A minibinder against a response regulator transcription factor

The starting design was an 89-residue helical minibinder, and its target was a response regulator transcription factor from an uncultured Acetatifactor species, possibly just one domain of it. All structures and binding effects described here were inferred by computation, not observed in experiments.

Target: CGSSERDSMDRTGGAPRVLIIDDDPFKKIGIQKALEFCGVREIVKAKNQQMGFDIIYAGQRDEKPVELIVTDMNYPLDSGMPEDPDAGFRLIERLRRENLEIPVIICSSLNYNVPEILGCVWYNELCDMNGEFRKILERFRKA

Starting design: PQRELRQLRRMIERSEQILEEAEAGGIPEEFLEAYRAARDARRDAREVYRELRDGADLEELLDIVSELYDAINEYNRAKREYEEAQAQQ

Modelled complex:
């Protein structure tokens, strides 16, 4: 078979390192499965935005950079804080402010038209996200 | 774990919606095995849901959710491949 479908994101078993920022553990399982279907092998998870940035900067320090972020819109900005309904927007703004050029995919129960993102994947429990993630990641990889 | 149990119940209900189309129209031989695996995963999730309502174990919840995702994803893949092959005839 030889990967006729093209496992286009992964040539070294984890070359594109993806960070998922979401406080829903079941949803993160679903996102991870979709990313793995698309060939992503290195996935790290954060339950709040500050943990996400700690991971981003640790990756840069360790020369294992986060190369793609999948974010929800609603999650806490830091440990012990309530959910922030605009957390995904604040993530995008902070990335820009801190000069971090990391592509962002929003995965949410609502569709968002945000010009700064790579794409938006609609989420519902057990929805088939594989095709949507594949379409977005194929653009990312071929770019 | 009451929030997580409500989420699992919704996922079980969603799996029912996903499989209902196949059950209503008959299941082509080409993805019958994937359908059966997904049906069985839904049954197993229901059994876990009942057990955890009586004594919650978060790790078992995460395991069954992962198994349910795997089975439904494989069913969706097999069905999509069949439908794409039919559309190209």
């Amino acid at each position: 078979c030889g990967s006729s479908e093209r496992d286009s994101m992964d040539r070294t078993g984890g070359a594109p390192r993806v960070l998922i920022i979401d406080d829903d553990p079941f949803k993160k399982i679903g996102i991870q499965k979709a990313l793995e279907f698309c060939g992503v092998r290195e996935i790290v998870k954060a339950k709040n935005q500050q943990m996400g940035f700690d991971i981003i900067y640790a990756g840069q320090r360790d020369e294992k950079p986060v190369e793609l972020i999948v974010t929800d819109m609603n999650y806490p900005l830091d440990s012990g804080m309530p959910e922030d309904p605009d957390a995904g927007f604040r993530l995008i703004e902070r990335l820009r402010r801190e000069n971090l050029e990391i592509p962002v995919i929003i995965c949410s129960s609502l569709n968002y038209n945000v010009p700064e993102i790579l794409g938006c994947v609609w989420y519902n429990e057990l929805c088939d996200m594989n095709g949507e993630f594949r379409k977005i990641l194929e653009r990312f990889r071929k770019a | 774990p009451q929030r997580e149990l409500r989420q699992l119940r919704r996922m079980i209900e969603r799996s029912e919606q996903i499989l209902e189309e196949a059950e209503a129209g008959g299941i082509p031989e080409e993805f019958l095995e994937a359908y059966r695996a997904a049906r069985d995963a839904r049954r197993d999730a229901r059994e876990v849901y009942r057990e955890l309502r009586d004594g919650a174990d978060l790790e078992e919840l995460l395991d069954i959710v992962s198994e349910l995702y795997d089975a439904i994803n494989e069913y969706n893949r097999a069905k999509r491949e069949y439908e794409e092959a039919q559309a190209q005839q």

The binder met the target with its first and third helices. Binder L61, L62 and V65 gathered around target F26, while binder M11, R14, I18, L68 and I72 lay against L126 in a target loop. Binder Y69 reached between these patches, and salt bridges tied binder R10, D70 and R80 to target E125, K33 and D128, respectively.

1. The first mutant changed E to D at position 4, where the glutamate rested on target F26. It ranked worse than the starting design. D4 still touched F26, but binder Y69 lost its hydrogen bond to target Y123 and binder R80 its salt bridge, while other contacts formed. The shorter side chain may have shifted the binder's seating.

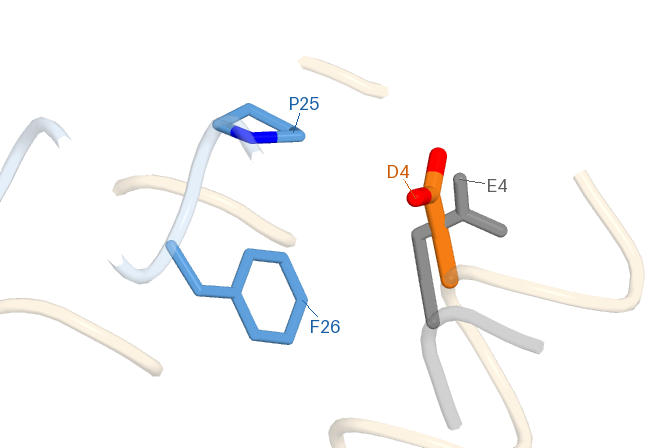
E to D at position 4 near target P25 and F26, with the old side chain gray, the new one orange and target residues blue. The close-ups each come from a single predicted structure, whose polar contacts are dashed; the text follows the consensus of the predictions, so the two can differ.

2. This mutant combined L to I at position 8 with Y to L at position 69. L8 had only grazed target F26, whereas Y69 lay against target I29, G30 and L126 and hydrogen-bonded to Y123. The pair was predicted to bind far worse, and no reliable complex emerged. Losing the tyrosine's ring and hydroxyl was a plausible cause, but neither edit was tested alone.

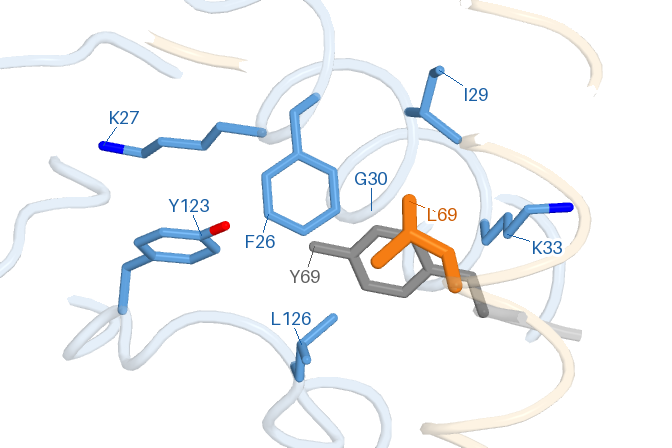
Y to L at position 69, among target F26, I29, G30, K33, Y123 and L126.

3. S to L at position 66 replaced a serine hydrogen-bonded to target K33. The predicted effect was strongly negative, leaving the binder's placement uncertain. Leucine cannot make that bond and may have crowded the lysine.

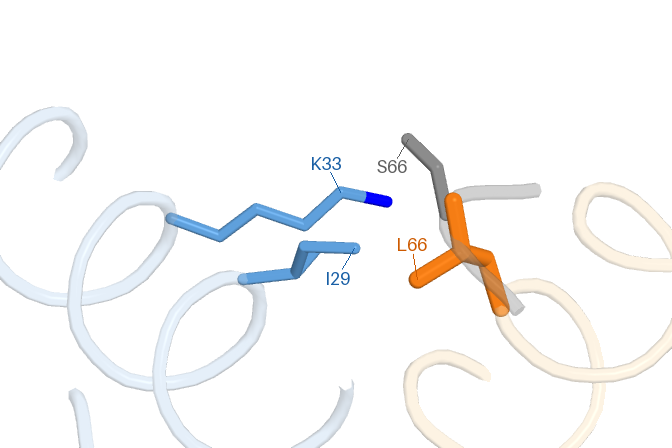
S to L at position 66, near target I29 and K33.

4. V to T at position 65 altered a residue nestled against target F26 and I29. This was expected to reduce affinity greatly, and the mutant had no dependable pose. Threonine has nearly valine's shape, so the likely cost was a hydroxyl in a nonpolar patch.

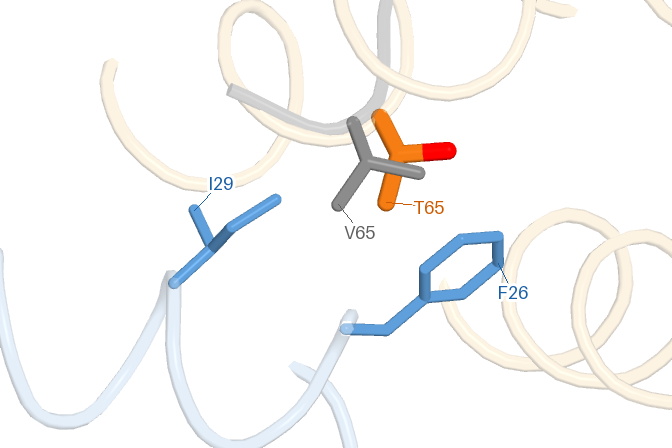
V to T at position 65, laid onto the earlier pose beside target F26 and I29.

5. Q to Y at position 7 removed a glutamine that hydrogen-bonded to target D24 and touched F26. The mutant ranked far worse and could not be placed with confidence. The ring was perhaps too bulky for this spot.

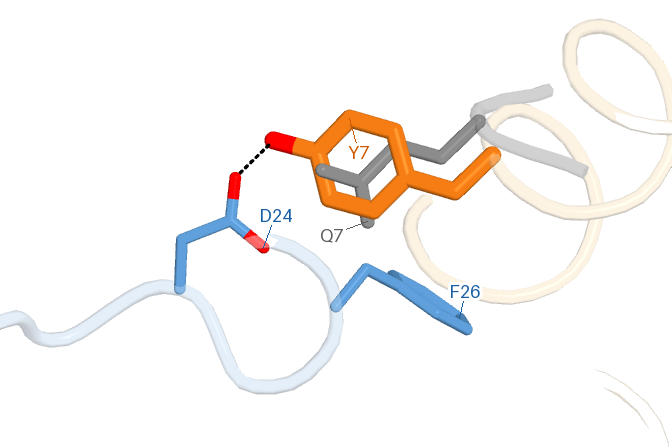
Q to Y at position 7, near target D24 and F26.

6. D to Q at position 70 came with N to S at position 76. D70 had formed a salt bridge with target K33, and N76 had just brushed target D128. Together they were predicted to weaken binding sharply, with no convincing pose. Neutral glutamine cannot keep a salt bridge, although either edit could have been responsible.

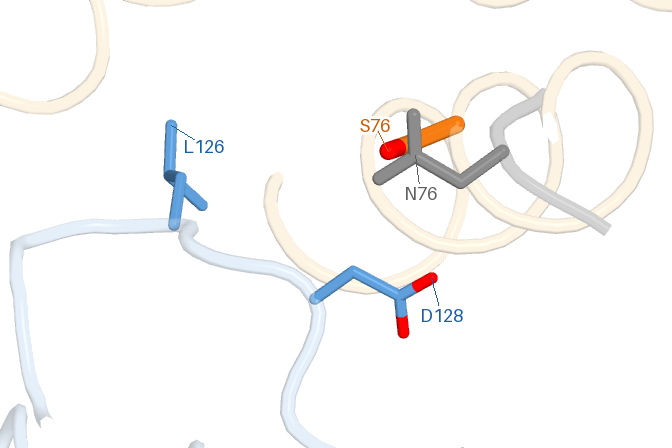
N to S at position 76, laid onto the earlier pose near target L126 and D128.

7. R to Q at position 39 changed a second-helix residue with no lasting target contact. The mutant was predicted to bind better and became the best design so far. Q39 also stayed clear of the target, so contacts did not explain the gain.

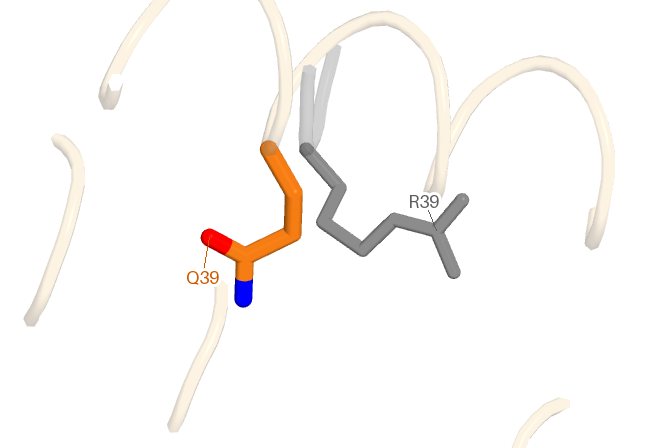
R to Q at position 39, with no target residue close enough to be drawn.

8. Q to T at position 7 was paired with L to K at position 58. Q7 had contacted target D24 and F26, while L58 had no steady partner. The predicted effect was positive, and both edits joined Q39 in the best design so far. T7 lightly touched target Y123, K58 lay along target P25 and F26, and binder R3 gained a salt bridge to target D23. Lysine's long hydrocarbon stem can cover rings, and threonine may have eased crowding, but this mutant could not separate their contributions.

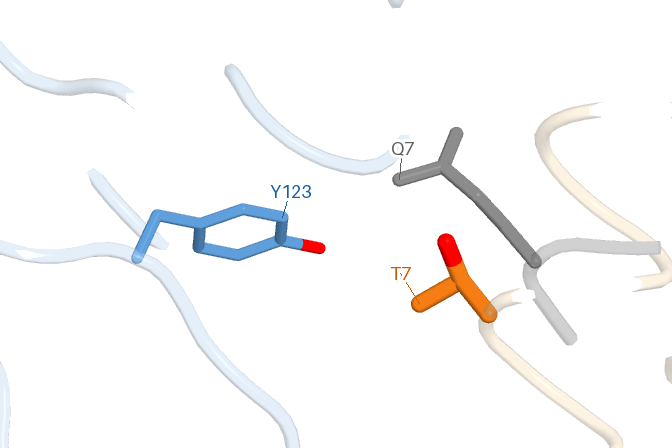
Q to T at position 7 near target Y123, with the old binder laid onto the new pose.

9. I to W at position 72 enlarged a side chain resting on target L126. The mutant ranked far worse than the best design so far. W72 kept that contact, but binder K58 lost touch with target P25, suggesting that the large ring had displaced the binder.

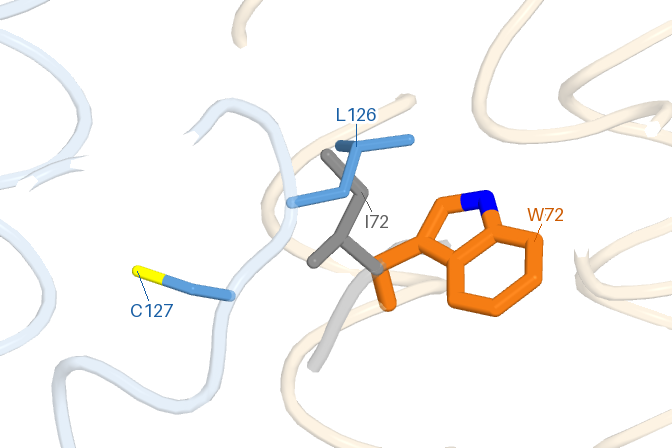
I to W at position 72, beside target L126 and C127.

10. D to Y at position 44 replaced a second-helix aspartate that had no regular contact with the target. The edit was expected to enhance affinity and was carried forward. Y44 made no steady contact either, so any benefit was presumably indirect.

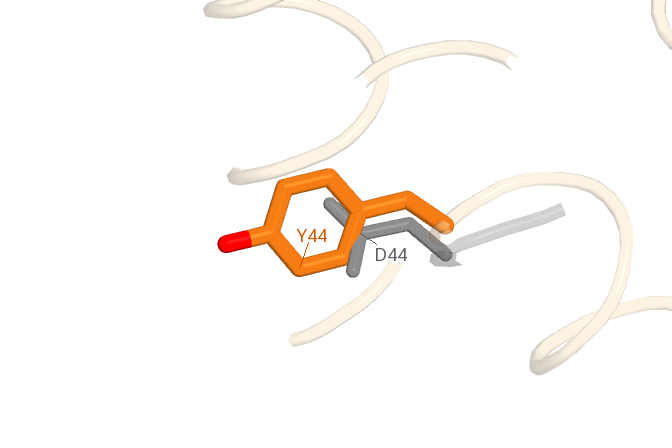
D to Y at position 44, with no target residue close enough to be drawn.

11. D to E at position 70 lengthened the salt-bridge partner of target K33. Binding was predicted to weaken greatly. E70 kept the bridge, but binder R3 lost its bridges to target D23 and E83 as the first helix's contacts rearranged. Charge alone was apparently not enough, and the extra reach may have moved the binder.

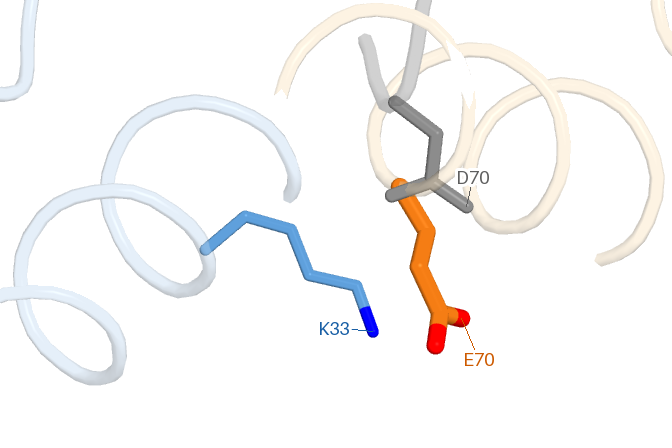
D to E at position 70, facing target K33.

12. This mutant carried V to I at position 48 and N to H at position 73. V48 had touched target F26, and N73 had skimmed target K33 and N130. It ranked far worse. I48 lost the F26 contact and H73 only grazed target D128. Either larger side chain could have disturbed the fit.

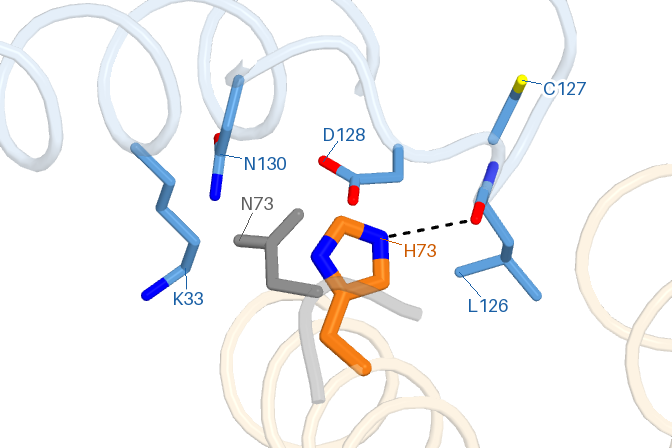
N to H at position 73, near target K33, L126, C127, D128 and N130.

13. T to Q at position 7 restored the original residue in place of a threonine that now rested on target Y123. The predicted effect was strongly negative. Q7 regained its contacts with target D24 and F26, but binder V48 and K58 both lost F26. Threonine therefore mattered in this background, probably because a compact residue let other side chains reach that ring. A recovered hydrogen bond did not guarantee a better design.

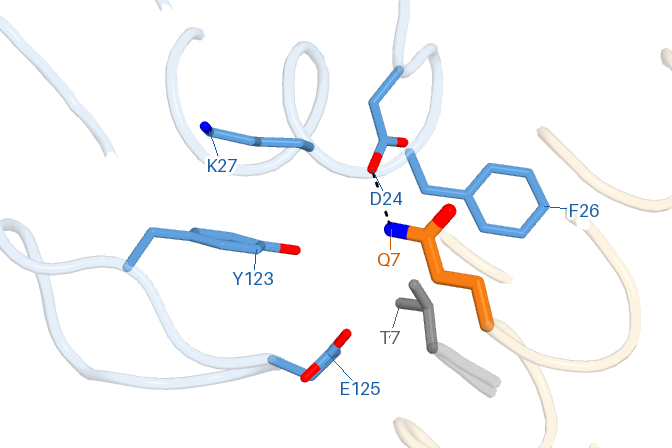
T to Q at position 7 near target D24, F26 and Y123, with the old binder laid onto the new pose.

14. E to A at position 4 trimmed a glutamate that touched target F26 and sat near the like charge of target D24. Predicted binding was essentially unchanged, and E4 stayed. A4 kept the F26 contact, suggesting that the carboxylate offered little net benefit.

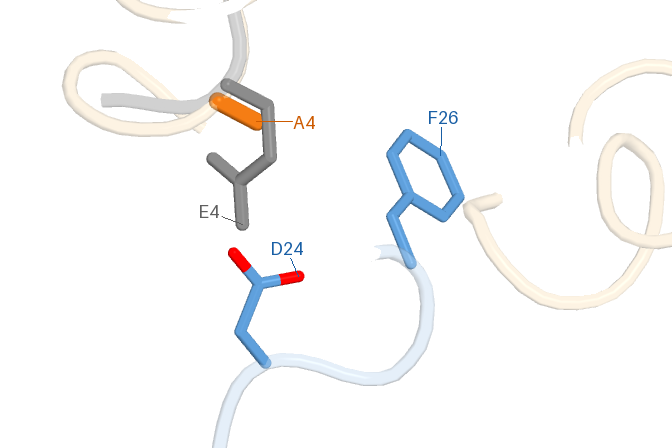
E to A at position 4, near target D24 and F26.

15. E to R at position 4 reversed the charge of that same residue beside target D24 and F26. The mutant was predicted to bind far worse. R4 touched F26 but formed no salt bridge with D24, while binder T7 lost target Y123 and binder V48 lost F26. With aspartate also unfavorable and alanine tolerated, fit seemed to matter more here than charge.

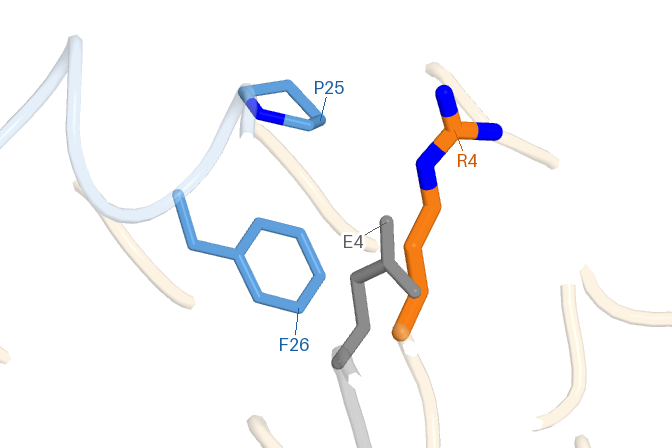
E to R at position 4 near target P25 and F26, with the old binder laid onto the new pose.

16. N to H at position 76 replaced an asparagine that by now hydrogen-bonded to the backbone of target L126 and C127 and lay against D128. A large reduction in affinity was expected. H76 kept the L126 bond and the D128 contact but lost the C127 bond. Its ring probably could not reproduce the amide's geometry.

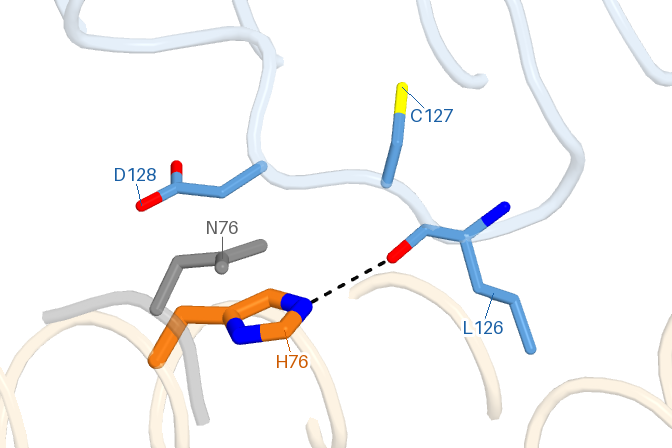
N to H at position 76, against target L126, C127 and D128.

17. N to Q at position 76 lengthened the amide side chain that held this same stretch of target backbone. The mutant ranked far worse. Q76 lost the backbone bonds and merely brushed target L126, suggesting that the loop suited asparagine's exact reach.

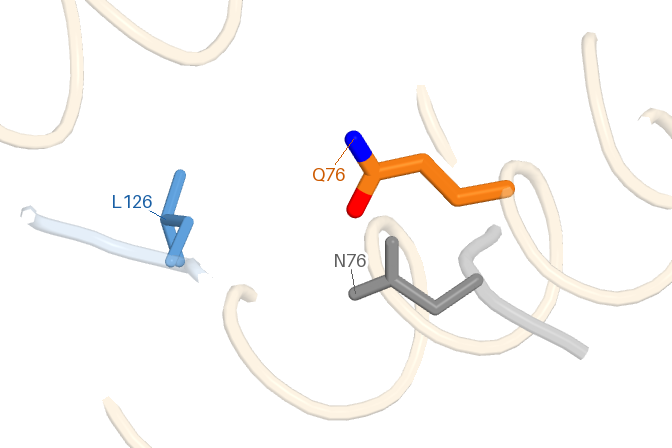
N to Q at position 76 near target L126, with the old binder laid onto the new pose.

The best design overall came from mutant 10 and carried Q to T at position 7, R to Q at position 39, D to Y at position 44 and L to K at position 58. It ranked far better than the start, and its interface was predicted with confidence.

Final design: PQRELRTLRRMIERSEQILEEAEAGGIPEEFLEAYRAAQDARRYAREVYRELRDGADKEELLDIVSELYDAINEYNRAKREYEEAQAQQ

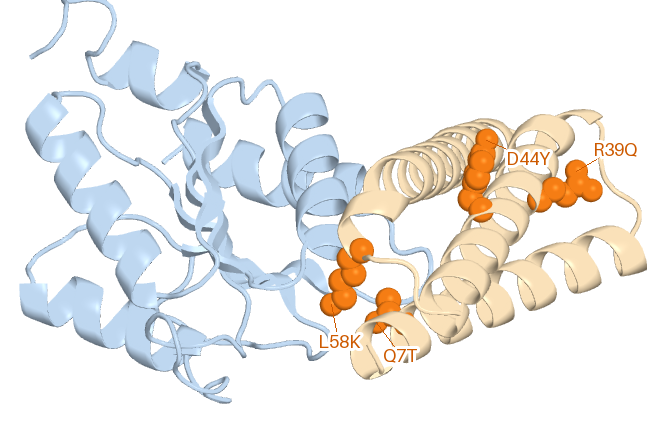
The final complex, with the target pale blue, the binder pale orange and side chains that differ from the start shown as orange spheres.

The predictions favored a binder that covered target F26 and I29 with nonpolar side chains, notably V65 alongside L61 and L62, with V48 and K58 adding cover over F26. Against the target's loop, they favored compact T7 by Y123, moderately sized I72 on L126, and N76 bonding to the backbone. Binder Y69 spanned both regions, though its contribution was never isolated. Target K33 was best met by short polar partners, S66 and D70, while binder R3, R14 and R80 paired with target acids. Away from the interface, binder Q39 and Y44 were preferred for reasons the contacts left open.

The edits to avoid, by these predictions, were a hydroxyl at binder position 65, aspartate or arginine at 4, and larger side chains at 7, 66, 70, 72 or 76, even when they preserved the original charge or functional group.